Reshaping a nanobody interface against D-aminoacyl-tRNA deacylase

The surface this nanobody covers on bacterial D-aminoacyl-tRNA deacylase consists mainly of a helix, the short loop after it and an adjoining strand. The helix mixes charged and hydrophobic side chains, while the strand offers backbone hydrogen bonds. Every complex described here is modeled, and every binding outcome is a prediction rather than a measurement.

Target sequence: MIALIQRVEKSWVKVNGEQIAAIGRGYNILLGVMEGDTYEDVTKLVRKVLALRIFPNEEGKMDRNIVQVVGEVLVVSQFTLAGRIKKGNRPDFTGAMEPKGAKTLYELFIEVLSRELTVASGEFGAMMEVGIVNDGPVTIIADSKTL

Starting nanobody: EVQLVESGGGLVQPGGSLRLSCAASGRTSSLFLMAWFRQAPGQEREFVAGIILSTDYPLYADSVRGRFTNSRDNSKNTLYLQMNSLRAEDTAVYYCAAVEKFKHVRPRRPSGMSYWGQGTLVTVSS

In silico complex, binder last:
Amino acid sequence: MIALIQRVEKSWVKVNGEQIAAIGRGYNILLGVMEGDTYEDVTKLVRKVLALRIFPNEEGKMDRNIVQVVGEVLVVSQFTLAGRIKKGNRPDFTGAMEPKGAKTLYELFIEVLSRELTVASGEFGAMMEVGIVNDGPVTIIADSKTL
Amino acid sequence: EVQLVESGGGLVQPGGSLRLSCAASGRTSSLFLMAWFRQAPGQEREFVAGIILSTDYPLYADSVRGRFTNSRDNSKNTLYLQMNSLRAEDTAVYYCAAVEKFKHVRPRRPSGMSYWGQGTLVTVSS
């Protein structure tokens, strides 16, 4: 399971011109559910998201986690994180989990994470306009298979 | 815009069983999760069980795992809690609760719920 984590000062989702979700300071997470992922991959990524120390302290060093800064998370489903481009210029997405299983694990990721944080979400499978004001910038890719 | 009505509380002996119901009405398509909370005298409300409505994925507190089973009837928008092997510490007022889609503020905490029922009393006593 892949989480593309961006530290944001604000982030939002629009569907058909209507804003359905927004956050202030925290993370935008693009979440890709891969074939063979389980609930264990959800819990591994959630623990990492909660513990990751990428917010500055009083001296400007990356020392604080998202819980310490009372940050929020916006989770957006992104199956295209499975994209492989080694052969040709059309991405291969066969590494992504099928939509029903992916929706289950995506919603579990949201539920588990929201036990500790305020979490907003996009709409799974919708065409979305995703607004991201990266703070830094700071972008981290977390892969549950390599943690 | 969502109303929740619990039923099925009562008096039961230790080791006994009871089934609670929660009927949901109104704009139930806006819901992400329905849950059961309980409150013993002098205690805070605690999460017991829940279900993610889009996938019927069940959630349980560790204290009830293996003893309690939730399920639902989609045609009636009704959540059930089957409580088996009841113990004295299960005595509480049981509340049905629900949370809206797209914004998830700690759905295992009472403050994260968008809607509440009135509660139904369960007493486990010999």

Numbering is sequential along each chain, not by an antibody scheme. At the start, the binder's F32 in CDR1 and I52, S54, T55, Y57 and L59 in CDR2 cover target helix residues T104, E107, L108 and E111. CDR3 reaches from the helix to the target strand around V119. Swaps always name binder residues, and each design is made from and compared with the reference, the best design so far.

With L33K/T55W, modeled binding falls far below that of the starting reference. L33 in CDR1 only grazes target E111, while T55 rests against target T104. The variant has no reliable pose, so its contacts are unknown, though tryptophan may be too bulky this close to the helix. Neither swap is kept.

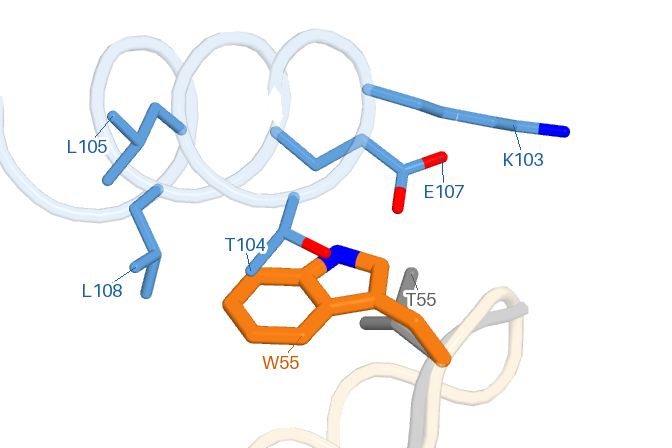
T55W laid onto the earlier pose near target K103, T104 and E107, with the old side chain gray, the new one orange and target residues blue. Dashes in these pictures mark polar contacts in a single prediction; the discussion ignores those that don't recur across predictions.

The binder with F32I/Y57D should bind far less avidly than the reference, which stays. F32 lies against target E107, and Y57 covers target T104 and L108. The model cannot place the variant with confidence. Removing both rings plausibly costs packing, and aspartate is a poor partner for leucine.

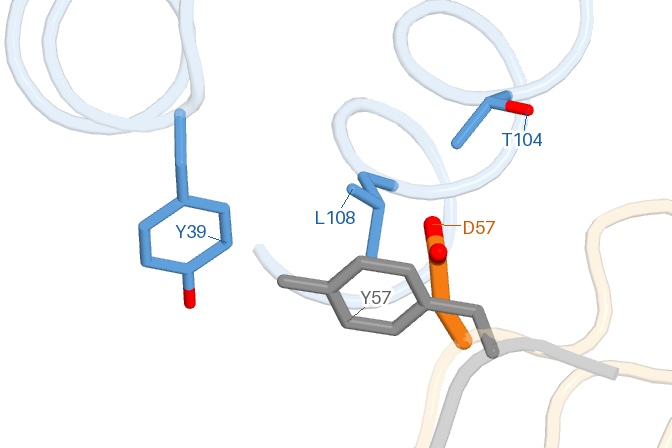
Y57D laid onto the earlier pose beside target Y39, T104 and L108.

The I52V/T55F design is predicted to perform far worse than the reference and is dropped. These CDR2 positions originally touch target E107 and T104, respectively, and no dependable pose emerges after the swaps. Valine may leave a gap, or phenylalanine may crowd the helix.

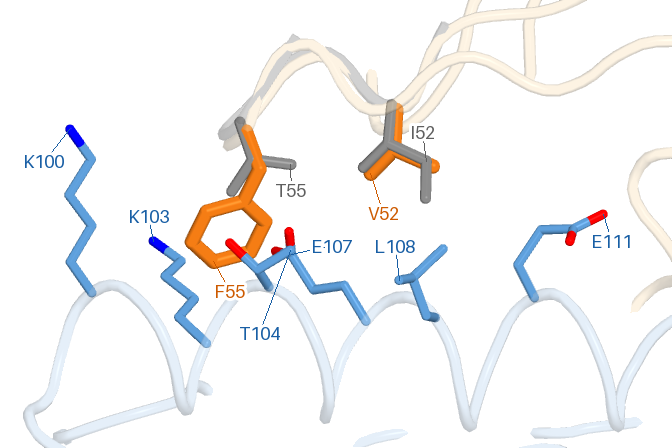
I52V/T55F laid onto the earlier pose near target T104, E107, L108 and E111.

For V105F, the computed outcome against the reference is positive for binding. In CDR3, valine barely reaches target S114 and T118, whereas phenylalanine lies against E116, L117 and T118, where the helix runs into the loop. Elsewhere, binder F32 gains contact with target E111, binder T55 meets target K103, and the binder's own K103 hydrogen-bonds to the backbone of target A22. The larger side chain seems to improve the fit both locally and further away. This design becomes the reference.

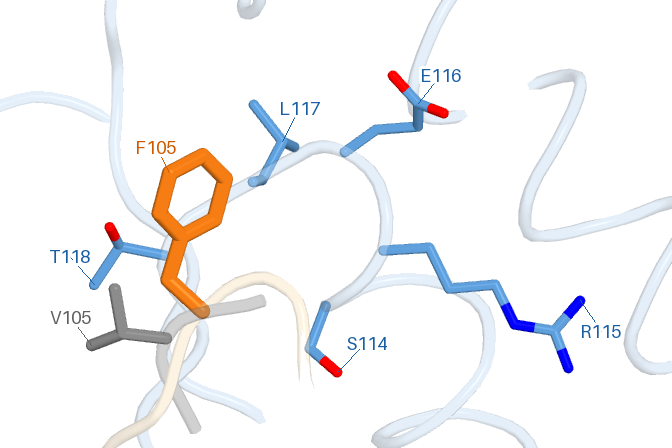
V105F beside target E116, L117 and T118.

Per the model, I52N/F105K moves binding sharply downward from the reference and is discarded. Polar side chains replace the hydrophobic ones that meet target E107 and the target stretch from E116 to T118. Lost packing is a reasonable guess, but there is no trustworthy pose to check.

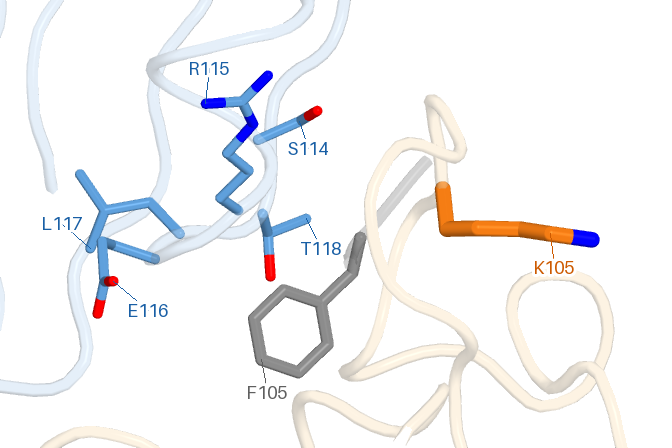
F105K beside target E116, L117 and T118.

The binder with K103S is expected to bind less avidly than the reference. This CDR3 lysine forms a salt bridge with target E72, hydrogen-bonds to the A22 backbone and lies along T118 and A120. Serine instead bonds to the backbone of target I20. Neighboring CDR3 residues gain contacts, but binder F32, T55 and Y57 lose some. Serine apparently cannot replace lysine's reach and charge, so K103 stays.

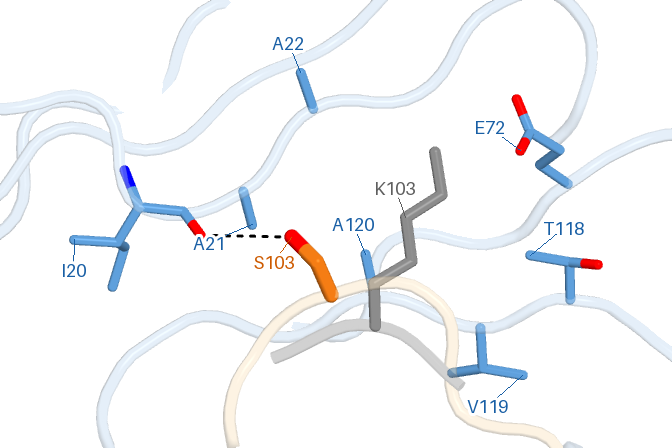
K103S among target I20, A22, E72, T118 and A120.

The T55S/H104P variant performs better than the reference in the prediction. S55 keeps contact with target T104 but leaves target K103. In CDR3, H104 has a backbone hydrogen bond to target V119; proline, which lacks an amide hydrogen, sits against target A120, and binder F105 takes up the V119 bond. Binder F32 and F105 also reach target I110. This added hydrophobic packing may outweigh the losses: binder Y57 leaves target T104, and binder K103 gives up its bonds to target A22 and E72. Both swaps carry forward, their separate effects unknown.

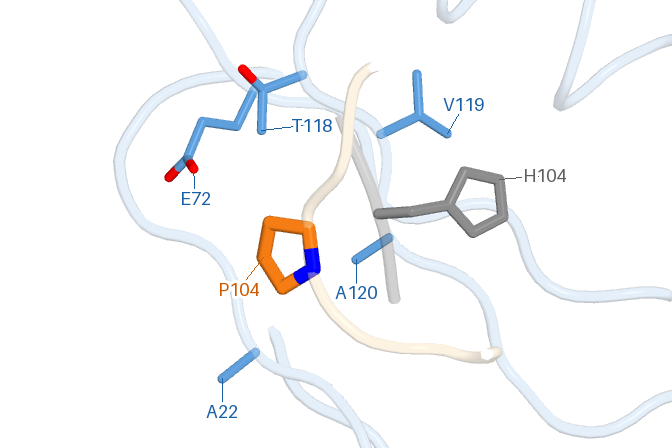
H104P near target V119 and A120, with the old binder laid onto the new pose.

Computed against the reference, L33V/I52F is strongly negative for binding and is set aside. L33 makes only glancing contact with target E111, but I52 now nestles among target E107, L108 and E111. A ring may not fit that space, although the variant's pose is too uncertain to tell.

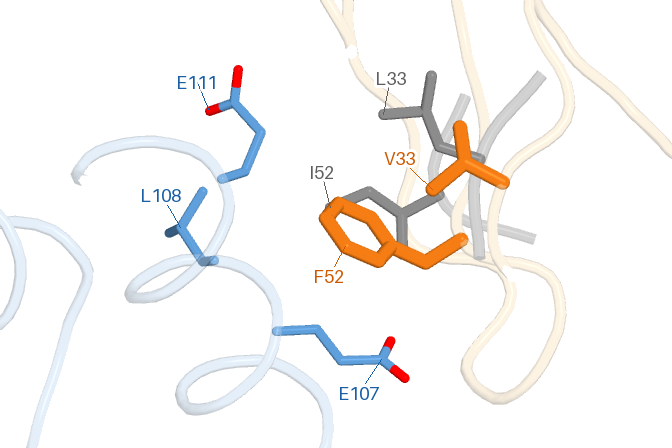
L33V/I52F near target E107, L108 and E111.

After F105Q/P107L, modeled binding rises above the reference. Q105 gives up the ring's contact with target I110 but retains the backbone bond to V119. Further along CDR3, P107 simply touches target S114, while leucine meets both E111 and S114 and adds a backbone hydrogen bond with S114. Replacing proline frees an amide hydrogen and extends the side chain, which could explain the gain, though neither swap is tested alone. Both enter the reference.

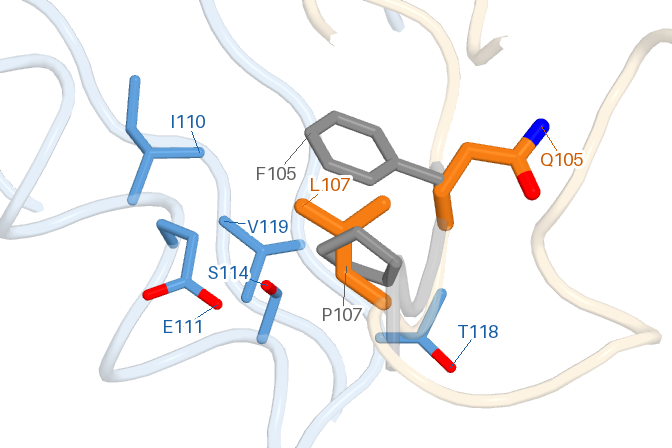
F105Q/P107L beside target I110, E111, S114 and V119.

With K103F, the binder should hold the target far less avidly than the reference does. Here the lysine only brushes target V119 and A120, and phenylalanine rests on A120, so these contacts do not explain the drop. Losing the option of a salt bridge to target E72 may matter. Lysine is retained.

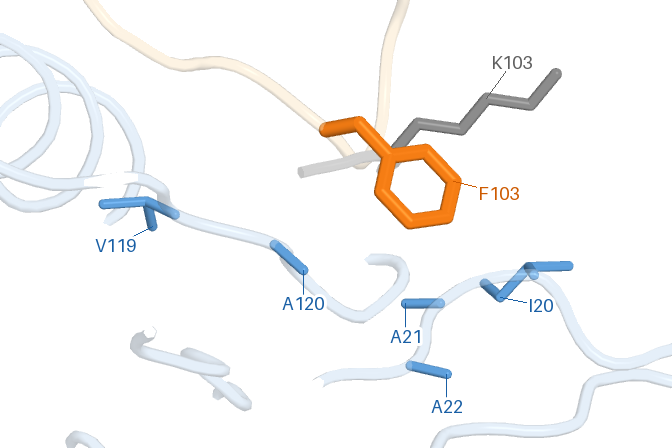
K103F near target A22, V119 and A120.

The F32L design is predicted to fare far worse than the reference and is not kept. Phenylalanine spans target E107 and I110, while leucine touches only E107. This lone swap suggests that CDR1 needs the ring's reach to cover that hydrophobic spot on the helix.

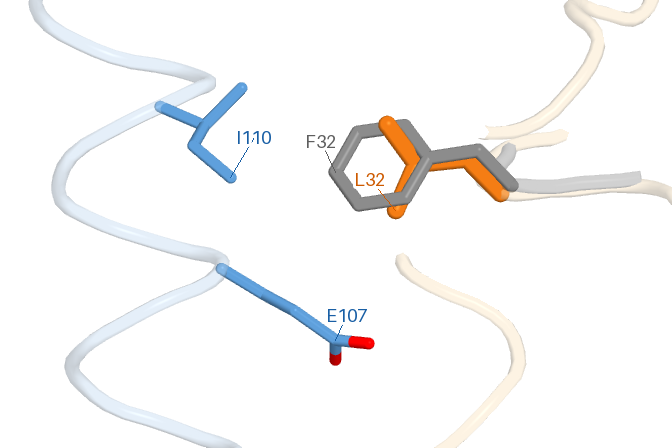
F32L beside target E107 and I110.

For S55R/Y57F, the computed comparison is heavily negative, leaving the reference unchanged. Residue 55 shifts from target T104 to K100. F57 preserves tyrosine's contact with target L108, but binder I52 loses its own. The long arginine may unseat CDR2, though the missing tyrosine hydroxyl could also contribute.

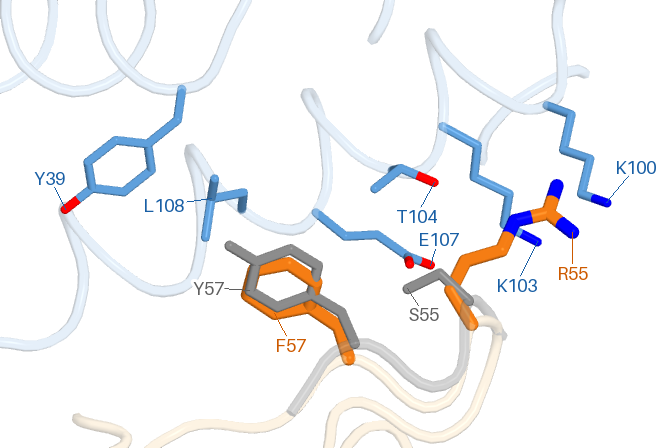
S55R/Y57F near target K100, T104 and L108.

In the model, S55Y/L107Y sends binding far below the reference, and both swaps are dropped. S55 sits against target T104, and L107 against target E111 and S114. Either site could be too tight for tyrosine, but no reliable pose shows the new contacts.

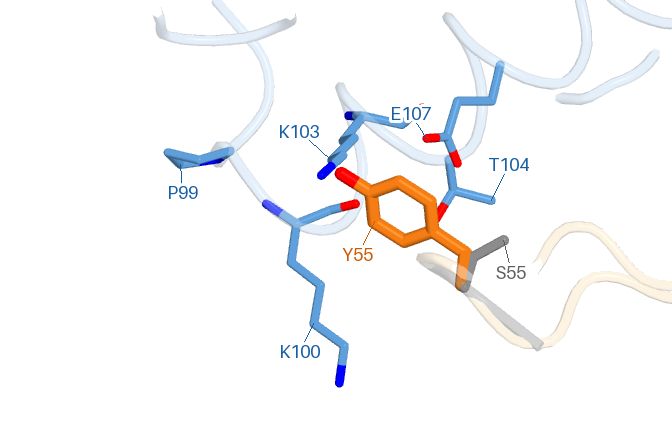
S55Y laid onto the earlier pose near target K100, K103 and T104.

The binder with S55T should bind about as avidly as the reference. Both small hydroxyl side chains touch target T104. Serine stays, but the tie hints that H104P drove the earlier gain from T55S/H104P.

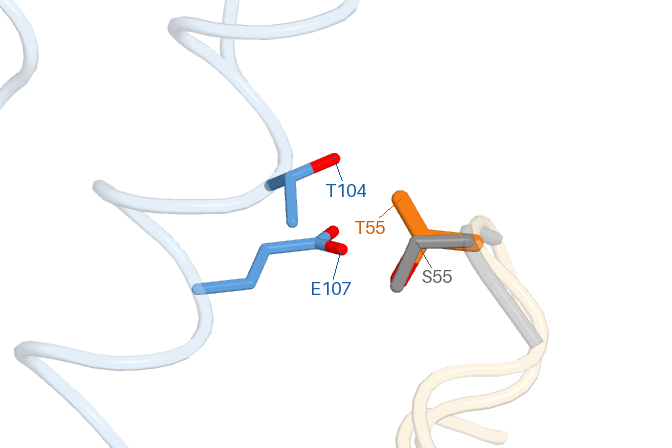
S55T beside target T104 and E107.

The P104L/R106G variant is predicted to perform on par with the reference. Position 104 trades contact with target A120 for a backbone bond to V119. R106 bonds to the backbone of target E116 and leans on L117, whereas glycine makes a backbone bond with target S114. The new main-chain bonds may offset the lost side-chain contacts. Neither swap is adopted.

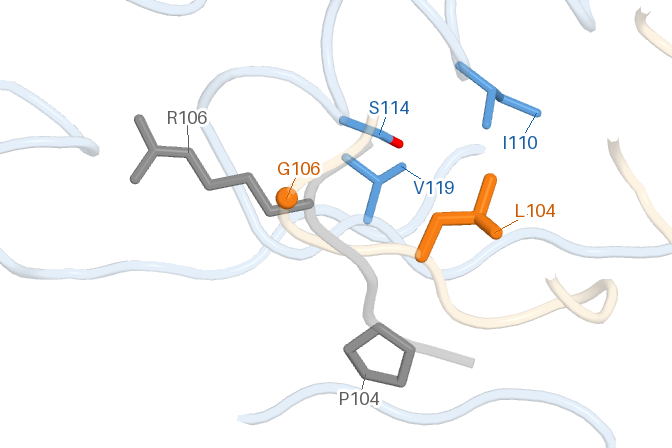
P104L/R106G near target I110, S114 and V119, with the old binder laid onto the new pose.

Q105Y/R108Y computes as strongly negative for binding, so the reference stands. Y105 keeps the backbone bond to target V119, adds packing against I110 and S114, and hydrogen-bonds to S114. In CDR3, Y108 still touches target R115 and removes a like-charge pairing there, but forfeits arginine's salt bridge with target E111. Binder I52 and S55 also lose contact with target L108 and T104, respectively. The lost bridge and looser CDR2 probably outweigh the additions.

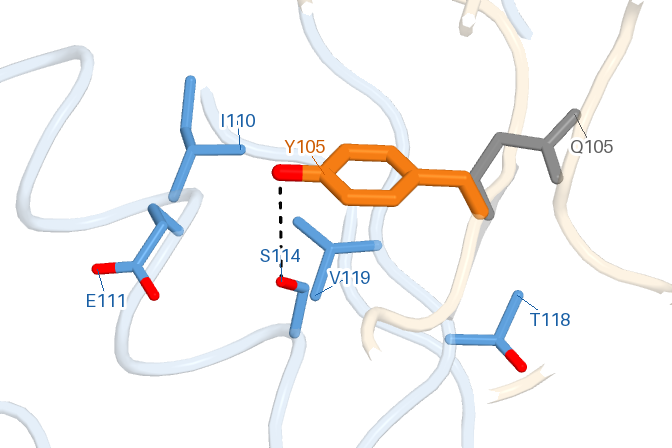
Q105Y beside target I110, S114 and V119.

With E100R/F102H, predicted binding moves upward from the reference, and both CDR3 swaps are kept. Position 100 has no stable target contact before or after. F102 touches target I20, G122 and E123 and shares a backbone bond with S121, while histidine makes no lasting contact. The contacts do not explain this improvement.

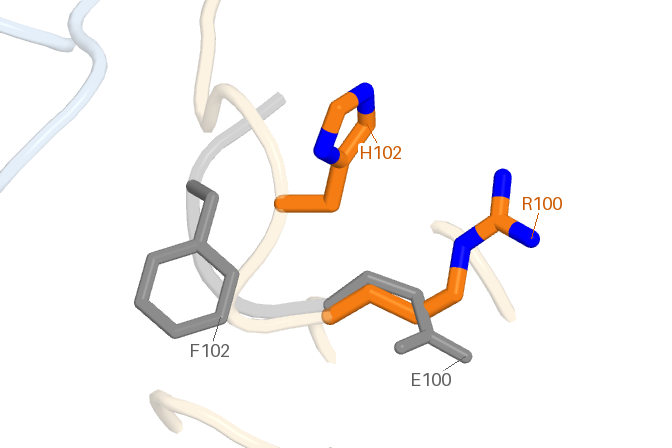
E100R/F102H with the old binder laid onto the new pose and no target residue near enough to draw.

This last design is the best overall. It carries T55S/E100R/F102H/H104P/V105Q/P107L, has a confidently modeled interface and is predicted to bind far better than the start.

Final nanobody: EVQLVESGGGLVQPGGSLRLSCAASGRTSSLFLMAWFRQAPGQEREFVAGIILSSDYPLYADSVRGRFTNSRDNSKNTLYLQMNSLRAEDTAVYYCAAVRKHKPQRLRRPSGMSYWGQGTLVTVSS

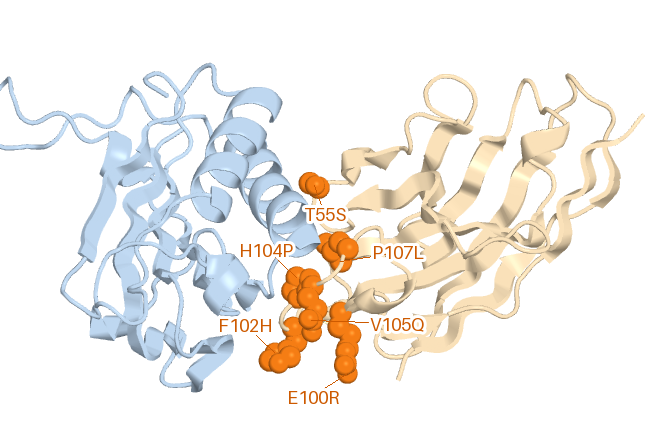
The final complex, with the target pale blue, the binder pale orange and side chains that differ from the start as orange spheres.

Along the target helix, the predictions favor an aromatic ring at binder position 32, which ends up against target I110 and E111, and isoleucine at 52, among target E107, L108 and E111. Position 55 suits serine or threonine; in the final model, binder S54 and S55 both hydrogen-bond to target E107. Binder Y57 covers target T104 and L108, and binder L59 meets target E111.

In CDR3, they favor positive side chains at 103 and 108, paired in the final model with target E72 and E111, and leucine at 107 against the helix end. Backbone bonds to target S114 and V119 recur, while side chains at binder positions 104 to 106 have more latitude, with proline at 104 and glutamine at 105 among the favored choices. R100 and H102 are favored together for no evident structural reason. The clearest things to avoid are shrinking F32 and replacing K103. Bulky residues at 55 and replacements of L33, I52, Y57 or R108 also look unfavorable, though that evidence comes only from paired swaps.